Side-chain replacements in a minibinder directed at a Brevibacillus terminase

An aspartate flanked by two phenylalanines distinguishes the site considered here on the terminase from Brevibacillus. It places a negative charge midway along an otherwise largely hydrophobic stretch of strand, beside which a 66-residue minibinder is modelled. All structures and outcomes described here are computational predictions, and none has been measured in an experiment.

The target sequence, which may represent a single domain, is: MIERGGWAGEYNVTVRKSDGTETKLHIKNMITDAGLNFLRDGLSGKHSDLKIKYLALGDSDDPVQRNQTKLANERFRIAFAAQEDGGTGVLRSVCAIPDDEALFHIRELGIFAGQEADQNQNTGIMVSRILFDFDKSRESVPFTLRFERIDTIGRL

The binder begins as: DEKEKIVLLRYYDKDGYPIYKLIKAYSEEDYVELAVQEIMSRLGLSREEAYKNFLESRKEFEKELN

Backbone model:
């Protein structure tokens, strides 16, 4: 039996209105070329810190390409508040964006990892980017966004 | 008691990458119209082409729920 591995990224998103109603959504994502190379370099010892650290949001709708290394126009990032073992090969990372933050028309979402990732925009290795269009601007009603990022290293 | 619902639209660009948009809609008919308009605008498709894209994307989404 020849076994192959893969890395998949997913999100469970909870959108909460000010009246307490919630909508739960599921989003699938691919891993960037930089993310794949980052994992490879961790295995070879070139990187000692592989932690997935930040979820970032931007307002560009530039099309997705697997070789992208940053958001086209990052405007917000938040550190994951908790990371939990989700079972064999599964990591769950959670963060919540309050109704008074990220007050712009969100059009892109990225996940940033590694030693160089910090609170400054475009830092770290971008392991995922998707087009995620949601108007959270001041002209909209207030929303809280909760993200659960799920990374699965699994058998293909 | 009409309530605005947030519905997740998923469709695909010309290279096969998914695009996600949260649409605020009051009915299924309202949602479908907003979704088709989004696809027309983003992909530069005719209404007929965008509607086909919408239907195909929704069928794929339903398969994933199984």
């Amino acid at each position: 039996m020849i076994e192959r591995g893969g890395w998949a990224g997913e999100y469970n998103v909870t959108v909460r209105k000010s009246d307490g109603t919630e909508t739960k959504l599921h989003i699938k994502n691919m891993i960037t070329d930089a993310g794949l190379n980052f994992l490879r370099d961790g295995l070879s010892g070139k990187h000692s810190d592989l932690k997935i650290k930040y979820l970032a949001l931007g307002d560009s709708d530039d099309p997705v390409q697997r070789n992208q290394t940053k958001l086209a126009n990052e405007r917000f990032r938040i550190a994951f508040a908790a990371q939990e073992d989700g079972g064999t090969g599964v990591l769950r990372s959670v963060c919540a964006i309050p109704d008074d933050e990220a007050l712009f028309h969100i059009r892109e979402l990225g996940i940033f990892a590694g030693q160089e990732a910090d609170q400054n925009q475009n830092t770290g290795i971008m392991v995922s980017r998707i087009l995620f269009d949601f108007d959270k601007s001041r002209e909209s009603v207030p929303f809280t966004l909760r993200f659960e990022r799920i990374d699965t290293i699994g058998r293909l | 008691d009409e309530k605005e619902k947030i519905v997740l639209l998923r469709y695909y660009d010309k290279d096969g990458y998914p695009i996600y948009k949260l649409i605020k809609a009051y009915s299924e008919e309202d949602y479908v119209e907003l979704a088709v308009q989004e696809i027309m605008s983003r992909l530069g498709l005719s209404r007929e082409e965008a509607y086909k894209n919408f239907l195909e994307s929704r069928k794929e989404f339903e398969k994933e729920l199984n």

The aspartate is target Asp133. In the starting complex, the binder's second strand pairs with this part of the target through backbone hydrogen bonds from binder Tyr20 and Leu22, while binder Lys21 and Arg42 form salt bridges with the aspartate. On the binder's first strand, Ile6 rests against target Val15, Thr23 and Phe143, and Leu8 against target Leu25. Each candidate carries one replacement in the binder and is compared with the parent sequence, meaning the best design up to that point.

The first candidate changes Leu55 to Glu, and predicted binding is essentially unchanged. Neither side chain makes a lasting target contact from this position in the second helix. Elsewhere, binder Tyr17 gains packing and a hydrogen bond with target Arg66, while binder Lys24 loses contact with target Phe143. The leucine is retained.

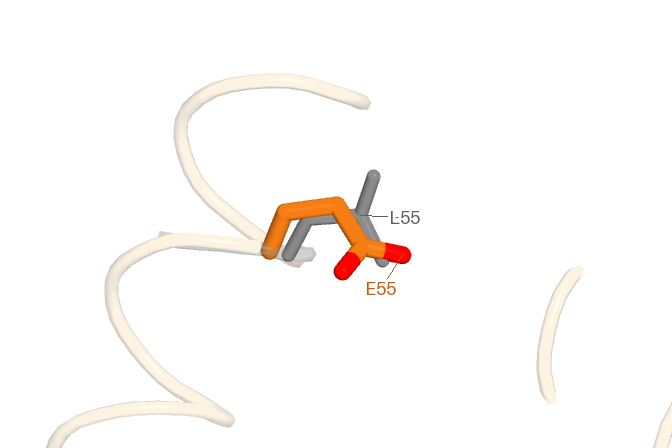
Leu55 to Glu, with no target residue near enough to draw; close-ups show the old side chain in gray, the new one in orange and target residues in blue. Each close-up shows one of several predicted models, with close polar atoms joined by dashes; a bond that most other predictions lack is treated as absent in the text.

Changing Pro18 to Glu, in the second strand, is expected to leave affinity about the same. The proline only grazes target Lys28, and the glutamate only grazes target Ile130. Neither seems to contribute much to the interface, and the parent sequence stands.

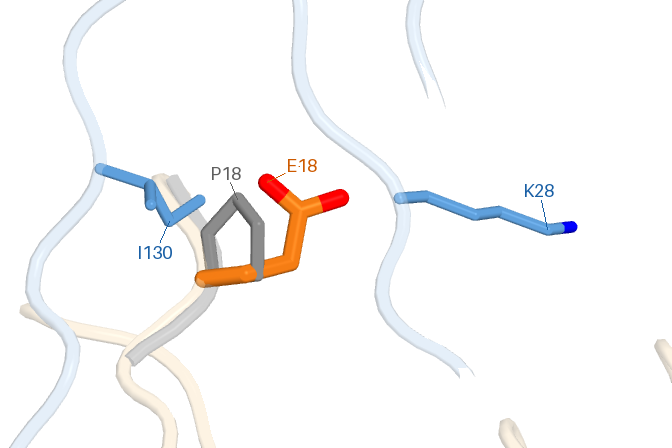
Pro18 to Glu, with target Lys28 and Ile130.

Replacing Tyr20 with Phe is expected to reduce affinity greatly. Besides pairing its backbone with target Leu131 and Asp133, the tyrosine lies against target Ile27 and Phe132 and hydrogen bonds to the backbone of target Lys28. Phenylalanine keeps the ring but lacks the hydroxyl, and the candidate cannot be placed reliably on the target. This suggests that the hydroxyl helps to fix the strand in position.

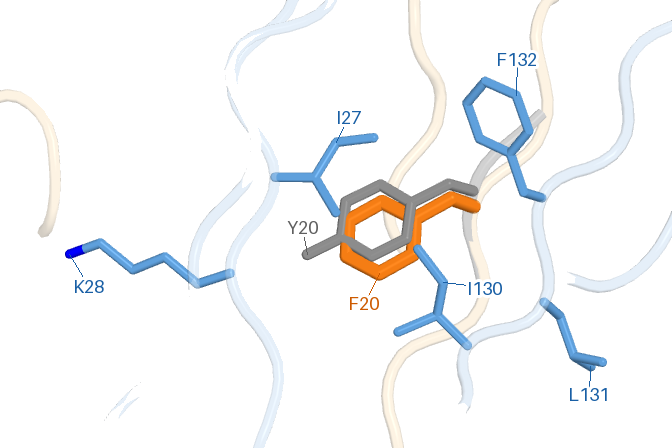
Tyr20 to Phe, with target Ile27, Lys28, Ile130, Leu131 and Phe132.

With Leu8 to Glu, predicted binding is reduced. The leucine makes a hydrophobic contact with target Leu25, whereas the glutamate candidate has no well-defined binding mode. A plausible cause is the cost of drawing a carboxylate out of water and setting it against a nonpolar side chain.

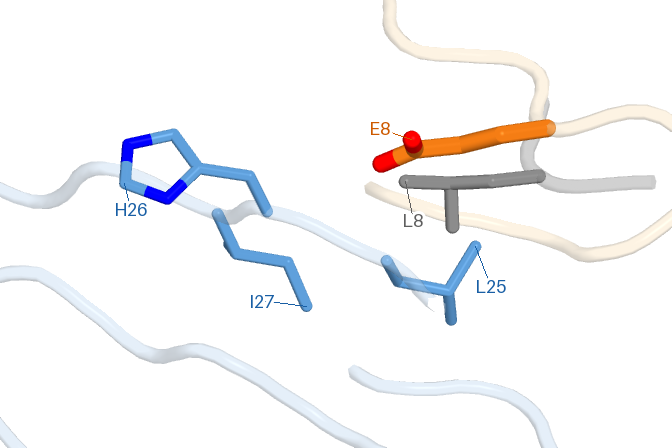
Leu8 to Glu, with target Leu25, His26 and Ile27.

The candidate carrying Arg42 to Gly is expected to be a much weaker binder. From the first helix, the arginine lies against target Asp61 and forms a salt bridge with target Asp133. Glycine can do neither, and it also tends to destabilize helices. No dependable model of the complex emerges, and lost contacts, a looser helix or both could be responsible.

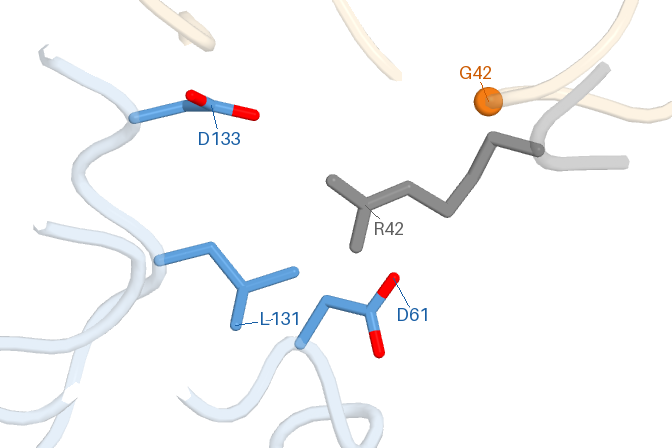
Arg42 to Gly, with target Asp61, Leu131 and Asp133.

Asp15 to Asn, in a binder loop, is expected to enhance affinity. The replacement removes a negative charge with little change of shape, but the contacts do not explain the gain. Neither residue engages the target consistently, and the only other difference is a lost hydrogen bond between binder Lys24 and target Ser140. Asn15 is carried forward into the parent sequence.

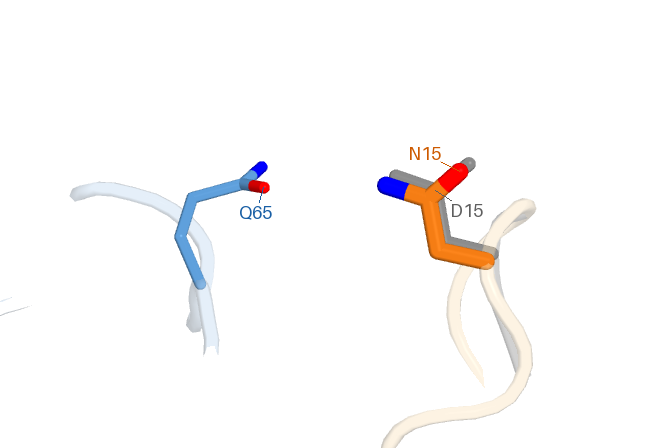
Asp15 to Asn, with target Gln65.

Shortening Ile6 to Val reduces predicted binding. In the parent sequence, this first-strand isoleucine sits against target Thr23 and Phe143. Valine, one carbon smaller, merely brushes the threonine and no longer reaches the phenylalanine. Binder Leu8 picks up a contact with target Phe134, but this apparently does not make up for the lost packing, and Ile6 stays.

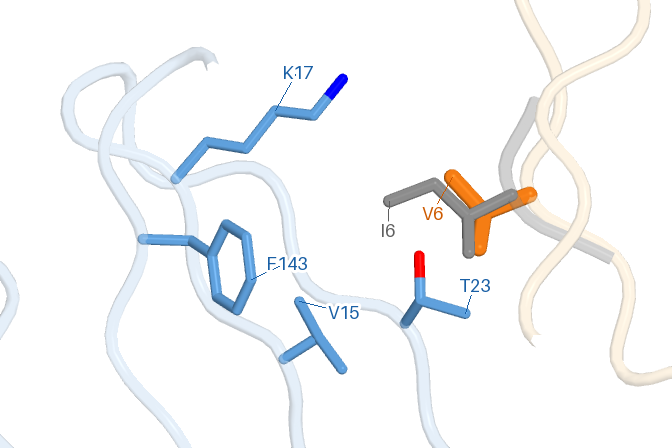
Ile6 to Val, with target Val15, Lys17, Thr23 and Phe143.

Tyr20 to Phe is next made in the sequence containing Asn15, and predicted binding is again sharply reduced. The tyrosine's side-chain hydrogen bond to the backbone of target Lys28 cannot form, and the binder's placement becomes uncertain. The repetition supports the inference that a ring able to cover target Ile27 and Phe132 is insufficient by itself.

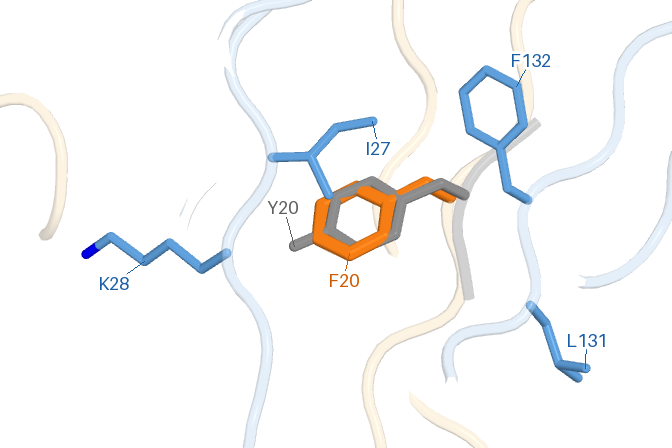
Tyr20 to Phe, with the variant laid onto the earlier design's pose beside target Ile27, Lys28, Leu131 and Phe132.

Exchanging Ile19 for Leu is expected to cause a large loss of affinity. The isoleucine, in the second strand, rests on target Leu131, while the leucine candidate finds no convincing position on the target. Because the two residues are isomers, shape is the likely issue. Isoleucine branches at the beta carbon, which favors strand conformations and may also fit this surface more closely.

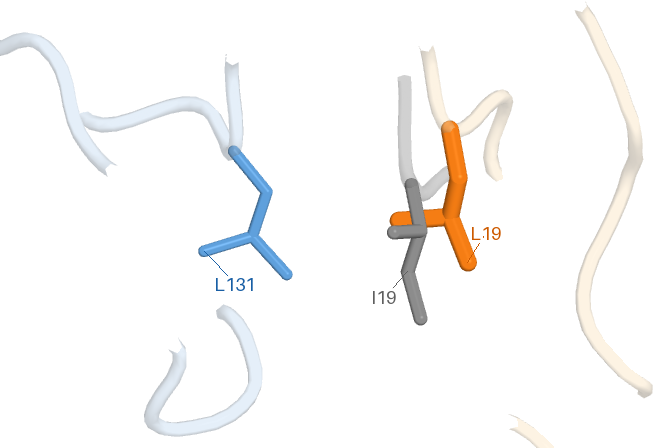
Ile19 to Leu, with target Leu131.

With Ser57 to Asn, predicted binding is improved. Neither polar residue holds a target contact from this site in the second helix, so any effect is presumably indirect. Binder Tyr20 gains contact with target Ile130, and binder Arg42 transfers its salt bridge from target Asp133 to target Asp61, although how the replacement would cause these shifts is unclear. Asn57 joins Asn15 in the parent sequence.

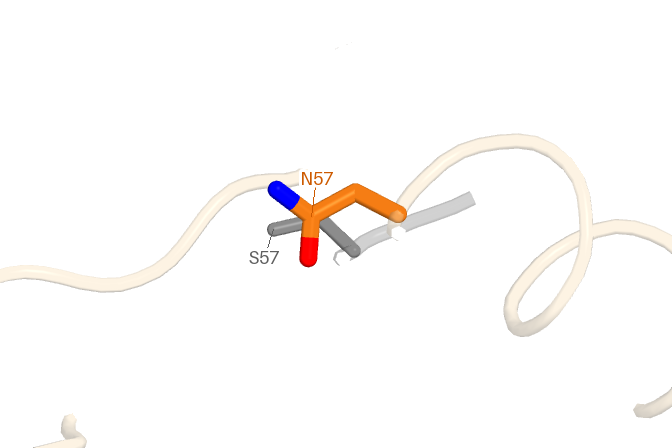
Ser57 to Asn, with no target residue close enough to be shown.

Leu22 to Asn is expected to give a far weaker binder. This second-strand leucine sits among target Leu25, Phe132 and Phe134 while its backbone pairs with target Asp133. Asparagine is of broadly similar size but polar, and the resulting complex cannot be modelled with confidence. The hydrophobic cluster probably offers an amide little in return for the water it gives up.

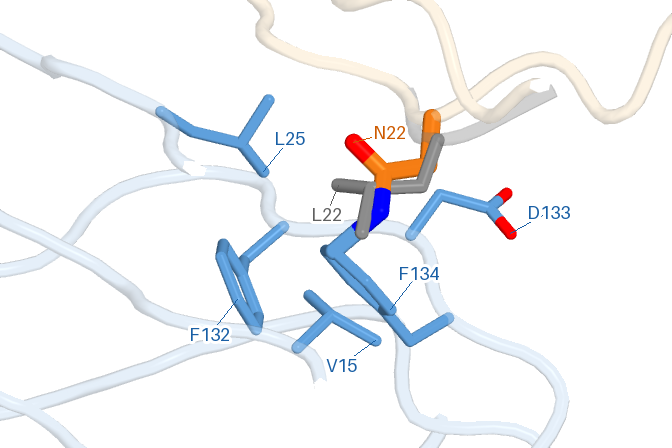
Leu22 to Asn, with target Val15, Leu25, Phe132, Asp133 and Phe134.

Near the binder's amino terminus, Lys3 to Arg makes no appreciable difference to predicted binding. The lysine has only a glancing contact with target Asp19, and the arginine keeps the charge but finds no regular partner. This loop position appears peripheral, and the replacement is not adopted.

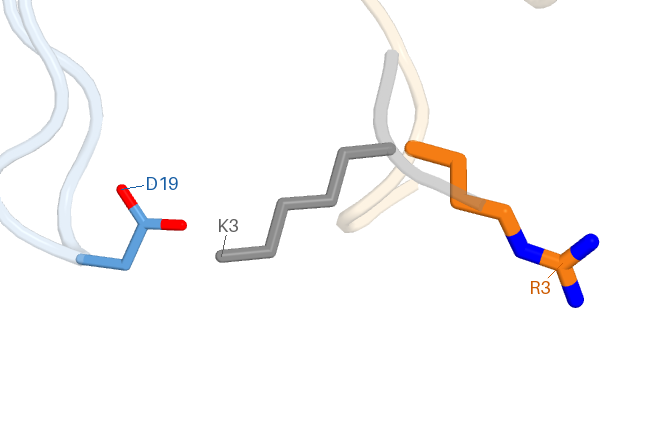
Lys3 to Arg, with target Asp19.

Changing Tyr20 to Asn is expected to reduce affinity. Asparagine preserves the contact with target Ile27 and the backbone pairing with target Leu131 and Asp133. It loses the contact with target Ile130, however, and hydrogen bonds to the target backbone at Leu131 in place of Lys28. That substitute bond may explain why the penalty is milder than with phenylalanine. Tyrosine, the only one of the three to combine a ring with a polar tip, is retained.

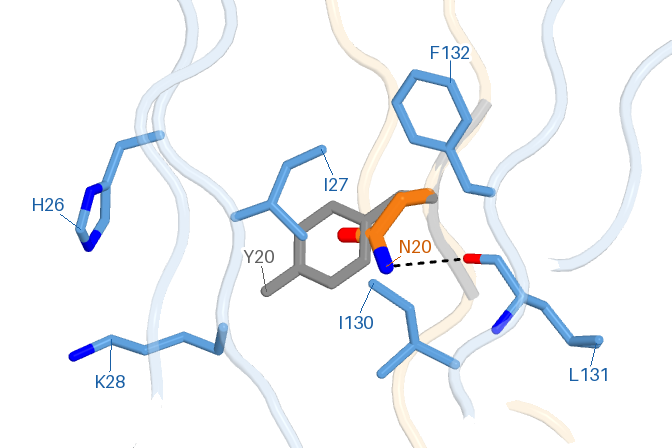
Tyr20 to Asn, with target His26, Ile27, Lys28, Ile130, Leu131 and Phe132.

Glu38 to Asp, in the first helix, leaves predicted binding much as it was. The glutamate lies near the like charge of target Asp133, and the shorter aspartate withdraws from it. Binder Arg42 regains its salt bridge with target Asp133 but ceases to lie against target Asp61. These changes may offset one another or may all be minor, and Glu38 remains.

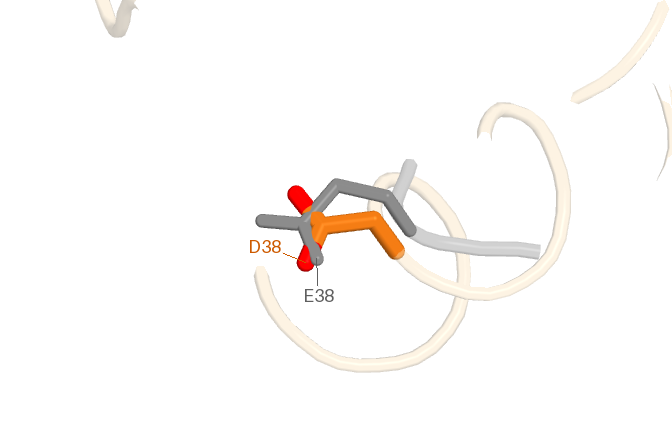
Glu38 to Asp, with no target residue within drawing distance.

For Tyr17 to Arg, predicted binding is greatly reduced. The tyrosine, on the second strand, covers the nonpolar side chains of target Met30 and Val64. With arginine the binder docks differently, and the new residue forms a salt bridge with target Asp61, touches target Leu131 and approaches the positive charge of target Arg107. The added salt bridge seems a poor exchange for the original aromatic packing and orientation.

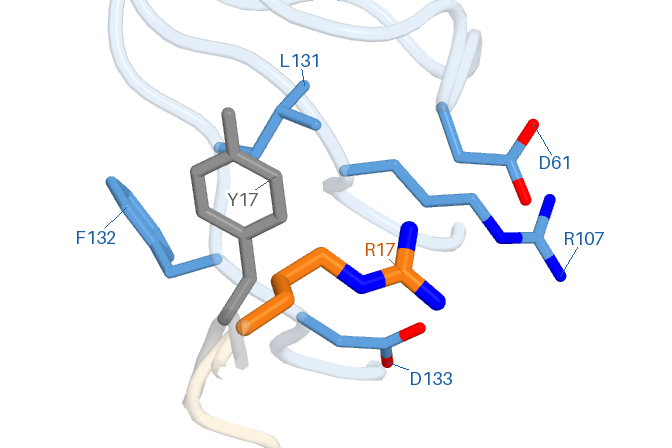
Tyr17 to Arg, with the old binder laid onto the new pose beside target Asp61, Arg107, Leu131, Phe132 and Asp133.

The candidate carrying Leu8 to Pro is expected to be a much stronger binder. Where leucine contacts target Leu25, proline lies against target Thr23. Binder Ile6 gains a backbone hydrogen bond to that threonine, and binder Tyr20 now reaches target Leu25. Proline often disrupts strands, but here its rigid ring may hold the first strand in a shape that suits the target, without the charge that glutamate introduces. Pro8 enters the parent sequence.

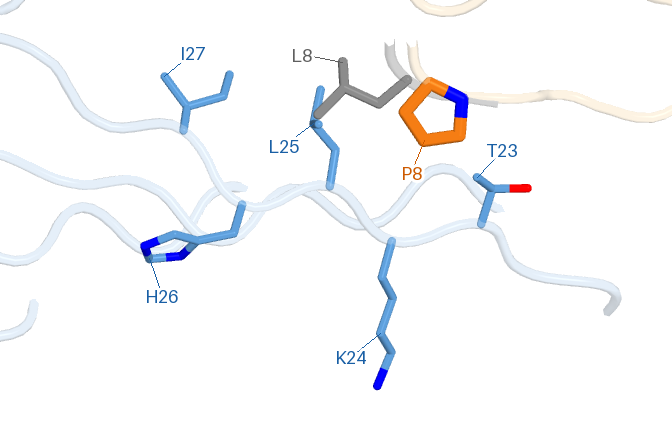
Leu8 to Pro, with target Thr23, Lys24, Leu25, His26 and Ile27.

Changing binder Lys24 to Pro is expected to have little effect on affinity. This second-strand lysine lies along target Phe134 and Phe143 and hydrogen bonds to the backbone of target Asp135. Proline instead contacts target Arg138, which also gains a salt bridge with binder Glu4. One set of interactions appears to compensate for the other, and the lysine is kept.

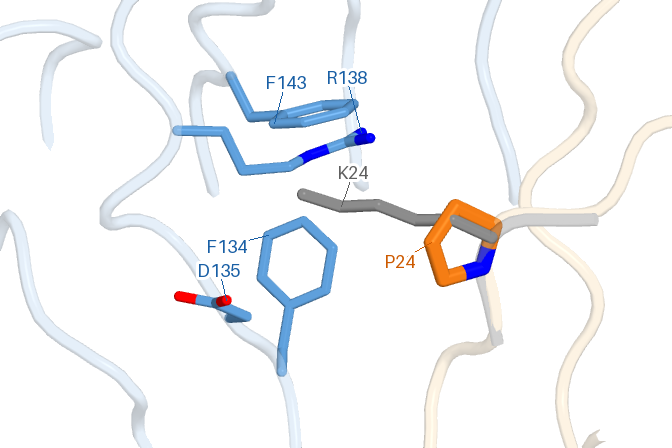
Lys24 to Pro, with target Phe134, Asp135, Arg138 and Phe143.

The best design overall combines Asp15 to Asn, Ser57 to Asn and Leu8 to Pro. It is expected to be a much stronger binder than the starting design, and its interface is modelled with confidence.

Its sequence is: DEKEKIVPLRYYDKNGYPIYKLIKAYSEEDYVELAVQEIMSRLGLSREEAYKNFLENRKEFEKELN

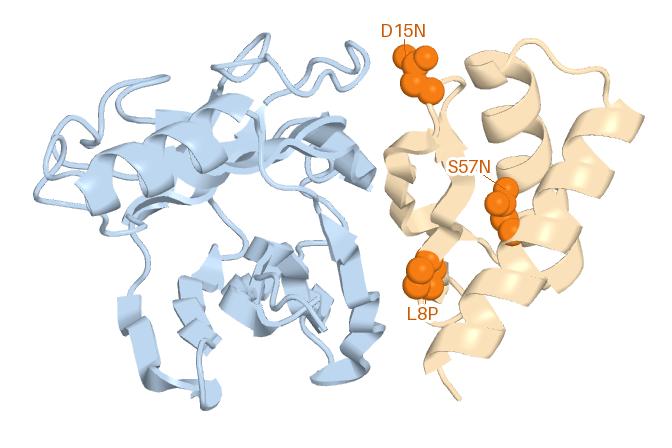
The whole final complex, with the target in pale blue, the binder in pale orange and the side chains that differ from the start as orange spheres.

The predictions favor a binder that pairs a strand with target Leu131 and Asp133 and fits the surrounding surface closely. Along that binder strand, they favor Tyr17 against target Met30, Val64 and Arg66, the beta-branched Ile19 against target Leu131, and the hydrophobic Leu22 among target Leu25, Phe132 and Phe134. Binder position 20 is best served by tyrosine, which both packs against the target and reaches its backbone at Lys28.

On the first strand, the preference is for the full reach of isoleucine at binder position 6 and for proline at position 8, both beside target Thr23. Positive residues complement the site's acidic ones, with binder Arg42 meeting target Asp61 and binder Lys21 meeting target Asp133, although Lys21 itself is untested. Also untested are the contacts of binder Phe61 with target Leu25 and of binder Glu64 with target Lys28. Asparagine is favored at binder positions 15 and 57 for reasons the contacts leave open, while positions 3, 18, 24, 38 and 55 each tolerate the one replacement examined.

The predictions argue against introducing charged or small polar residues at the hydrophobic contacts of binder positions 8, 17 and 22, and against removing the side chain of Arg42. They also discourage seemingly conservative replacements within the interface, where losing a carbon at position 6, moving a branch at position 19 or removing a hydroxyl at position 20 is enough to reduce expected affinity.